# Substitutions in a minibinder against threonylcarbamoyl-AMP synthase

The target is threonylcarbamoyl-AMP synthase from Ectothiorhodospiraceae, or possibly one domain of it.

Target sequence: MGGWRYRRAIETLRQGGIIAYPTEAVFGLGCDPLNRSAVARIFAVKRRSLHKRCILIAAEIEQLAFFTDTSDPLFAEHAARFWPGPVTLVVKAQRRVPPWLASEEGSIALRVSDHLVPRALCSAFGGALVSTSANRSSRAPVREISKARLAFGTEVDCYVRGRVGGLDRPTRIIDIHSGSVLRA

Starting binder, 65 residues: MSKEARAMYEYFKRYLQLKKNNGNKIKAQTLRDMRDFIKRNGGYPEVKELEELLRELLKRYKRYN

This is the structural model for those sequences.
């Protein structure tokens, strides 16, 4: 039984590197969310404001327990309704969550993906990964590995093979406490 | 060990390794949560390993204070 398809990506993540990998709609950039330097590198590579926050992607709800109270009935209801699936939930962050992952209001954006590649990566890594679109500033994100390589070159340490999913728009974002749809 | 406990173990282990590598102090809230986790799950070899890592890191910090 081989898990070595993602061996280089997992080694990269554990060493604080950045990976590019396919997701539901576009390629994403990812790293270990607990590694401050890796997260900072992603923002630098994207030329993105430090005031914006990342989404964390996971293979299963249990991988989110570090970041939010997964026993909260409101969270459990929304997670059961939407996950695994292409919906991002904004939820209350646990107090232990590093400040570079949470909003000033103490919220965090999470998703349990139904896409095979991020699920396999999170399972092999043993935790959630940073997920942000593979683009610079407001440019269109890439949907193919060859275009990701052209766009980022050696600024990304590992390019994970695979196809993006069939979603033609970014994931929906729902704030579970206000009920507001932040992105349709 | 449950899926949730294993996930928490993986995060705490990586958290300690990052603190060991960069020399930074363990945050008070995370230390409390980790000690509570170790108390609840103390029968597993993985959690004994985590407790040993925590003890080692705290000993090194005490040496410089």
């Amino acid at each position: 039984m081989g898990g070595w398809r993602y061996r280089r990506a997992i080694e990269t993540l554990r060493q604080g590197g950045i990976i590019a990998y396919p997701t539901e709609a576009v390629f994403g950039l990812g790293c270990d969310p607990l590694n401050r330097s890796a997260v900072a590198r992603i923002f630098a590579v994207k030329r993105r404001s430090l005031h914006k926050r990342c989404i964390l992607i996971a293979a299963e709800i249990e991988q989110l327990a570090f970041f939010t109270d997964t026993s909260d009935p409101l969270f459990a209801e929304h997670a059961a309704r939407f996950w695994p699936g292409p919906v991002t939930l904004v939820v209350k962050a646990q107090r232990r969550v590093p400040p570079w992952l949470a909003s000033e209001e103490g919220s965090i954006a999470l998703r349990v993906s139904d896409h095979l590649v991020p699920r396999a990566l999170c399972s092999a890594f043993g935790g959630a990964l940073v997920s942000t679109s593979a683009n610079r500033s407001s440019r269109a994100p890439v949907r193919e590995i060859s275009k990701a390589r052209l766009a980022f070159g050696t600024e990304v340490d590992c390019y994970v093979r695979g196809r993006v999913g069939g979603l033609d728009r970014p994931t929906r974002i729902i704030d579970i406490h206000s009920g507001s749809v932040l992105r349709a | 060990m449950s899926k949730e406990a294993r996930a928490m173990y993986e995060y705490f282990k990586r958290y300690l390794q990052l603190k060991k590598n960069n020399g930074n102090k363990i945050k008070a809230q995370t230390l409390r949560d980790m000690r509570d986790f170790i108390k609840r799950n103390g029968g597993y070899p993985e959690v004994k390993e985590l407790e040993e890592l925590l003890r080692e890191l705290l000993k090194r910090y005490k040496r410089y204070n």

The target's site combines a hydrophobic patch (Leu34, Ala65, Phe66, Phe67, Phe125) with acidic residues (Asp32, Glu60, Glu62) and loop arginines (Arg36, Arg95, Arg96). The binder's first helix lies across the patch, and its second faces Arg95 and Arg96. All structures and binding effects here are computed, not measured.

## 1. E4Y/Y11W

Flag on E4Y/Y11W: a large predicted affinity loss against the starting design. Binder Glu4 originally rests on target Glu62 and Ala65. Binder Tyr11 packs against target Leu34, Gln63, Phe66, Phe67 and Gly127, and hydrogen-bonds to the backbone of Gln63 and Ala128. Tryptophan may be too bulky there, but the variant has no reliable placement to inspect.

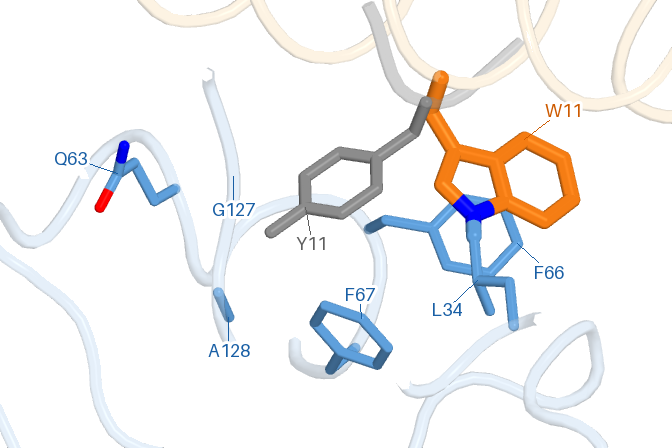
Y11W (old side chain gray, new orange) beside target Leu34, Gln63, Phe66 and Phe67 (blue). Each close-up shows one of several predicted models, with close polar atoms joined by dashes; the text counts only contacts that most of the models share.

## 2. E4N/R32A

E4N/R32A is a large predicted loss for binding. The shorter binder Asn4 gives up target Ala65 and only grazes Glu62. Binder Ala32 removes a positive charge near target Arg95 but makes no lasting contact. Lost packing may outweigh the relieved repulsion.

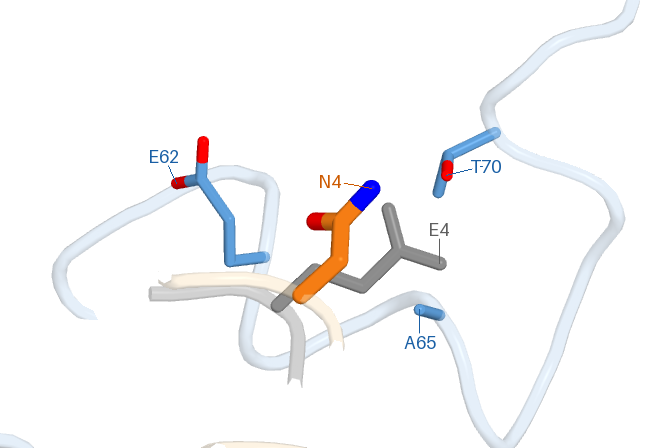
E4N with target Glu62, Ala65 and Thr70.

## 3. E10M/Q29I/R32P

Next to the starting design, E10M/Q29I/R32P is predicted to bind far worse. Binder Gln29 lies against target Arg95 and Arg96, whereas Ile29 only brushes Arg95. Binder Met10, like the glutamate, hardly reaches target Gly126. Pro32 may distort the binder's second helix, and its first also loses packing on target Ala65 and Gln63.

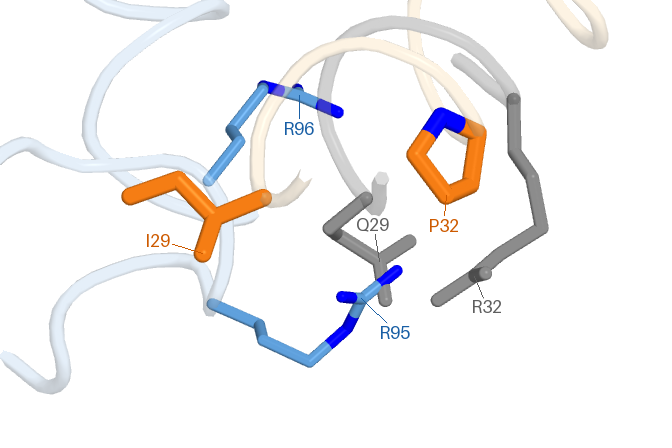
Q29I and R32P with target Arg95 and Arg96.

## 4. Y11N/D33N

Y11N/D33N probably impairs binding severely. No dependable complex emerges. The binder gives up both the ring of Tyr11 and the charge that pairs Asp33 with target Arg96, and either could matter.

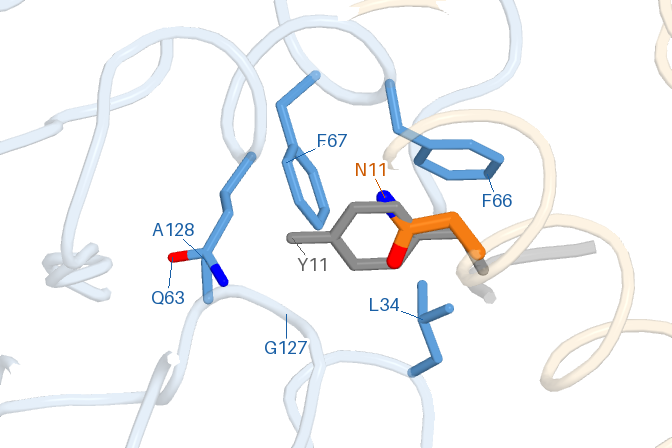
Y11N with target Leu34, Gln63, Phe66 and Phe67.

## 5. K3R/M8F

K3R/M8F on the binder: predicted binding down from the starting design. Binder Arg3 keeps the lysine's salt bridge to target Glu60 and adds one to Glu62. Binder Phe8 keeps the methionine's packing on target Ala65 and Phe66 and reaches Arg96. However, binder Tyr11 stops packing on target Gln63, so the larger side chains may shift the helix.

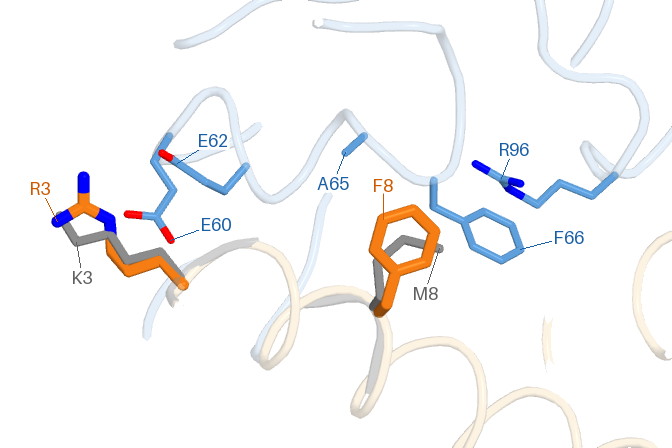
K3R and M8F with target Glu60, Glu62, Ala65, Phe66 and Arg96.

## 6. M8P/Y15F

Flag on M8P/Y15F: a steep predicted drop in affinity. The binder's position becomes uncertain. Its Tyr15 only skims target Leu34 beforehand, so proline is the likelier cause: it removes Met8 from the hydrophobic patch and cannot donate a helical backbone hydrogen bond.

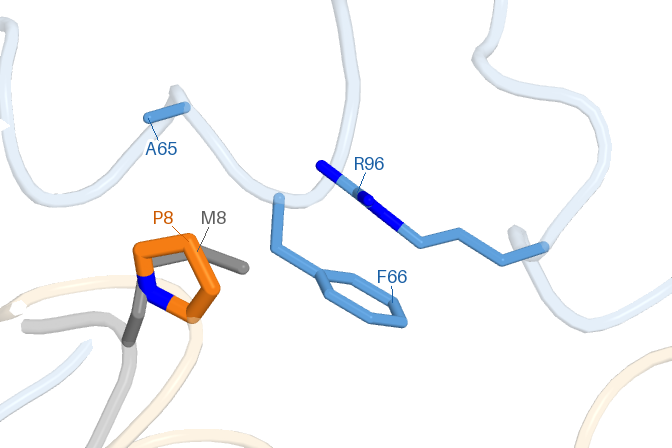
M8P with target Ala65, Phe66 and Arg96.

## 7. E4R/E10A/D33R

E4R/E10A/D33R is a major loss for predicted binding. No convincing arrangement is found. Binder Glu10 has little contact to lose, and the effect of Arg4 is unclear. Binder Arg33 replaces a salt bridge to target Arg96 with a like charge, plausibly causing repulsion.

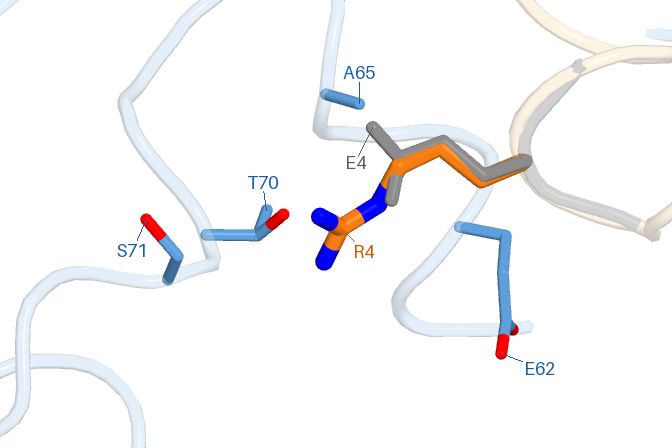
E4R, laid onto the earlier design's pose, with target Glu62, Ala65 and Thr70.

## 8. E4K/Q29D

Next to the starting design, E4K/Q29D is predicted to bind better. Binder Lys4 keeps target Ala65 and lets go of Glu62, removing an acid-to-acid contact. Binder Asp29 packs on target Arg95 and Arg96 as glutamine does, but brings a complementary charge. Binder Lys27 also gains a hydrogen bond to the backbone of target Val97. Better charge matching may explain the gain, though neither substitution is tested alone. Both carry forward into the best design so far.

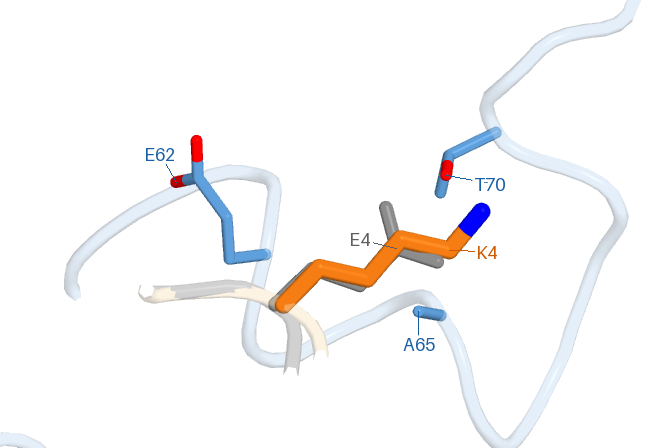
E4K with target Glu62, Ala65 and Thr70.

## 9. K3Y/M8F/D33V

K3Y/M8F/D33V probably weakens binding greatly. The complex cannot be placed with confidence. The binder loses the charges that pair Lys3 with target Glu60 and Asp33 with target Arg96, while Phe8 may crowd the patch.

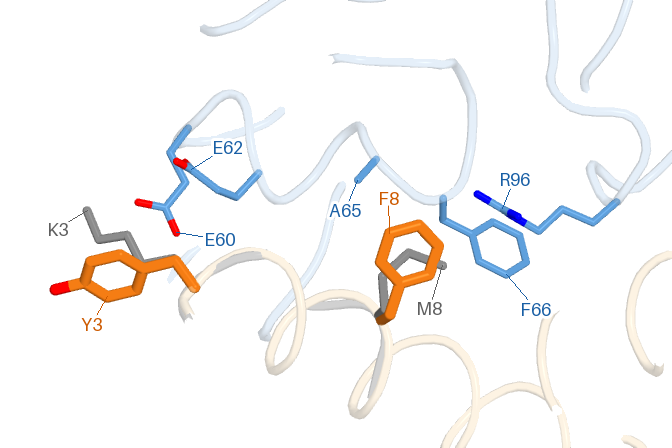
K3Y and M8F, laid onto the earlier design's pose, with target Glu60, Glu62, Ala65 and Phe66.

## 10. A7S/E10L/N24E

A7S/E10L/N24E on the binder: predicted binding up from the best design so far. Three positions with little or no contact now engage. Binder Ser7 hydrogen-bonds through its hydroxyl to the backbone of target Glu62, and Leu10 packs on target Gly126. In the binder's loop, Glu24 forms a salt bridge with target Arg36. Any of these could contribute, and all three join the best design so far.

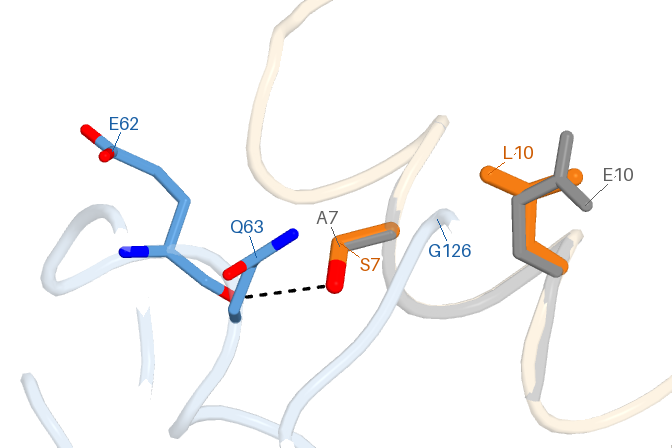
A7S and E10L with target Glu62, Gln63 and Gly126.

## 11. F12Y/N21K

Flag on F12Y/N21K: little predicted change in affinity. Binder Tyr12 keeps the ring contact with target Phe66 and adds a hydrogen bond to Arg96, while position 21 stays off the target. Binder Met8 and Thr30 gain packing on target Arg96, but Lys27 loses its bond to target Val97, perhaps cancelling the gains. Neither substitution is kept.

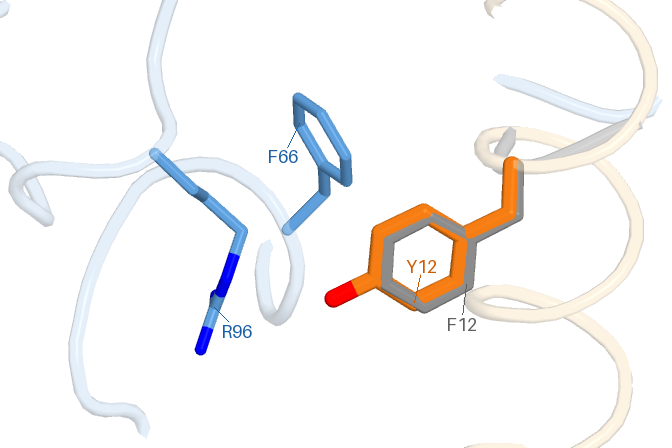
F12Y with target Phe66 and Arg96.

## 12. M8E/L18F/K27T

M8E/L18F/K27T is a heavy predicted loss for binding. Binder Glu8 pairs with target Arg96 but abandons Phe66. Binder Phe18 adds target Asp32 to the leucine's contacts with Leu34 and Asn35. Binder Thr27 loses the lysine's hydrogen bonds to the backbone of target Arg95 and Val97. A new salt bridge apparently cannot repay the lost packing and hydrogen bonds.

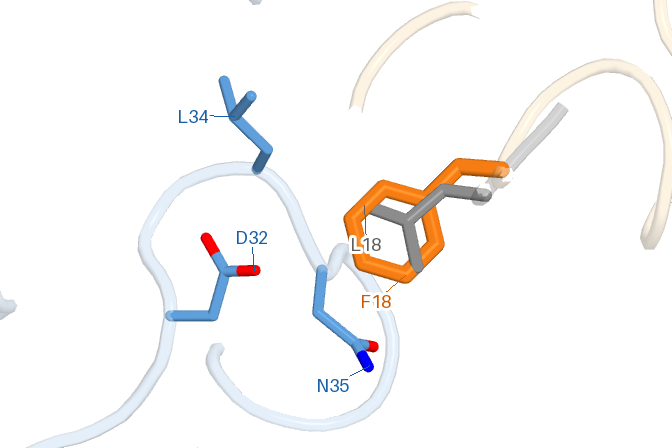
L18F with target Asp32, Leu34 and Asn35.

## 13. K3W/F12L/R14K

Next to the best design so far, K3W/F12L/R14K is expected to bind much worse. Binder Trp3 packs on target Glu60 and Glu62 without a salt bridge, and Leu12 still meets target Phe66. Binder Lys14 retains the salt bridge to target Asp32 but loses arginine's packing on Phe125 and hydrogen bond to the Gly126 backbone. Contacts also change at binder positions 4, 7 and 11, suggesting a displaced helix.

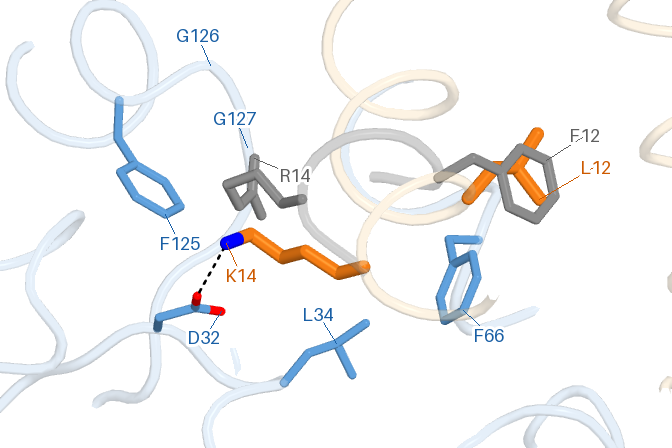
F12L and R14K with target Asp32, Phe66, Phe125 and Gly126.

## 14. M8L/Y11D

M8L/Y11D probably makes little difference to binding. Binder Leu8 preserves the packing on target Ala65 and Phe66. Binder Asp11 keeps only target Phe66 from tyrosine's broad footprint, while binder Phe12 and Thr30 gain packing on target Arg96. The contacts do not explain why losing so much costs so little. The best design so far stands.

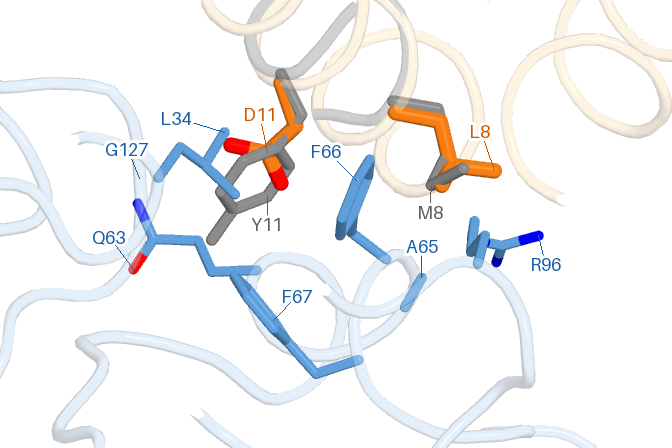
M8L and Y11D with target Leu34, Gln63, Ala65, Phe66 and Phe67.

## 15. M8N/E24D/T30A

M8N/E24D/T30A on the binder: predicted binding sharply down from the best design so far. No trustworthy pose remains. Binder Asn8 is polar where methionine covers target Phe66, and Asp24 may be too short to reach target Arg36. Binder Ala30 lacks the hydroxyl with which threonine can bond to the backbone of target Arg96.

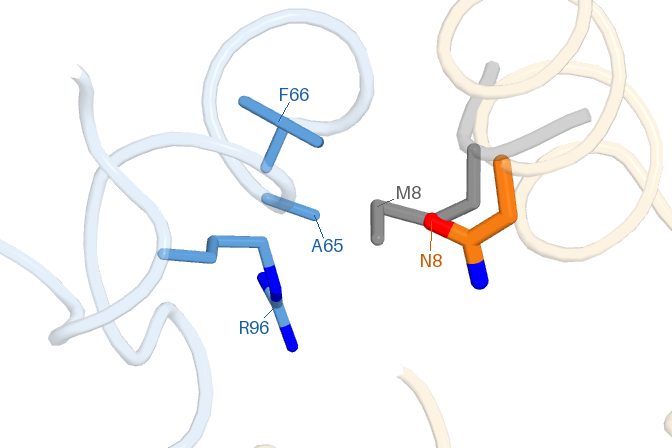
M8N with target Ala65, Phe66 and Arg96.

## 16. T30L/M34I

Flag on T30L/M34I: predicted affinity roughly unchanged. Binder Leu30 loses the hydrogen bond to target Arg96, Lys27 loses its bonds to the same loop, and binder position 34 stays out of contact. New packing of binder Tyr15 on target Leu34, Phe66 and Pro98 may compensate. Neither substitution is kept.

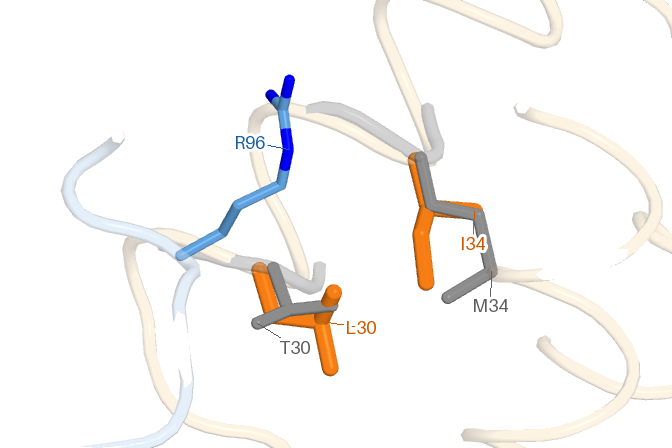
T30L and M34I with target Arg96.

## What the predictions favor

The best design overall is variant 10, carrying E4K/A7S/E10L/N24E/Q29D. It is predicted to bind better than the start, with a confidently modelled interface.

Final sequence: MSKKARSMYLYFKRYLQLKKNNGEKIKADTLRDMRDFIKRNGGYPEVKELEELLRELLKRYKRYN

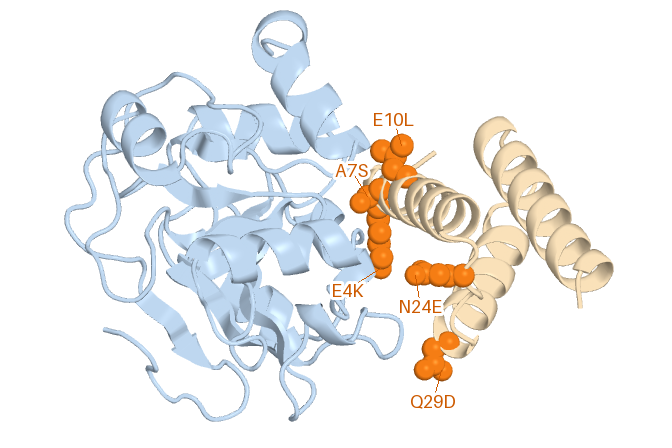
The final complex, with the target pale blue, the binder pale orange and side chains that differ from the start as orange spheres.

Every variant combines substitutions, so single-position preferences are inferences. Over the target's hydrophobic patch, the predictions favor methionine or leucine at binder position 8 and an aromatic ring at 12, with Leu10 and Leu18 alongside. Binder Tyr11 has the broadest contacts, yet aspartate is tolerated there together with Leu8.

Around the patch, they favor complementary charge: binder Lys3 for target Glu60, Arg14 for target Asp32, Glu24 for target Arg36, and Asp29 and Asp33 for target Arg95 and Arg96. Binder Lys4 rests on target Ala65. Binder Ser7, Lys27 and Thr30 hydrogen-bond to the target's backbone, although losing the bonds from the last two can apparently be offset.

The predictions argue against proline within the helices, polar or aromatic residues at binder position 8, and replacing binder Lys3 or Asp33. Added contacts alone do not ensure better predicted binding, especially when existing ones are disturbed.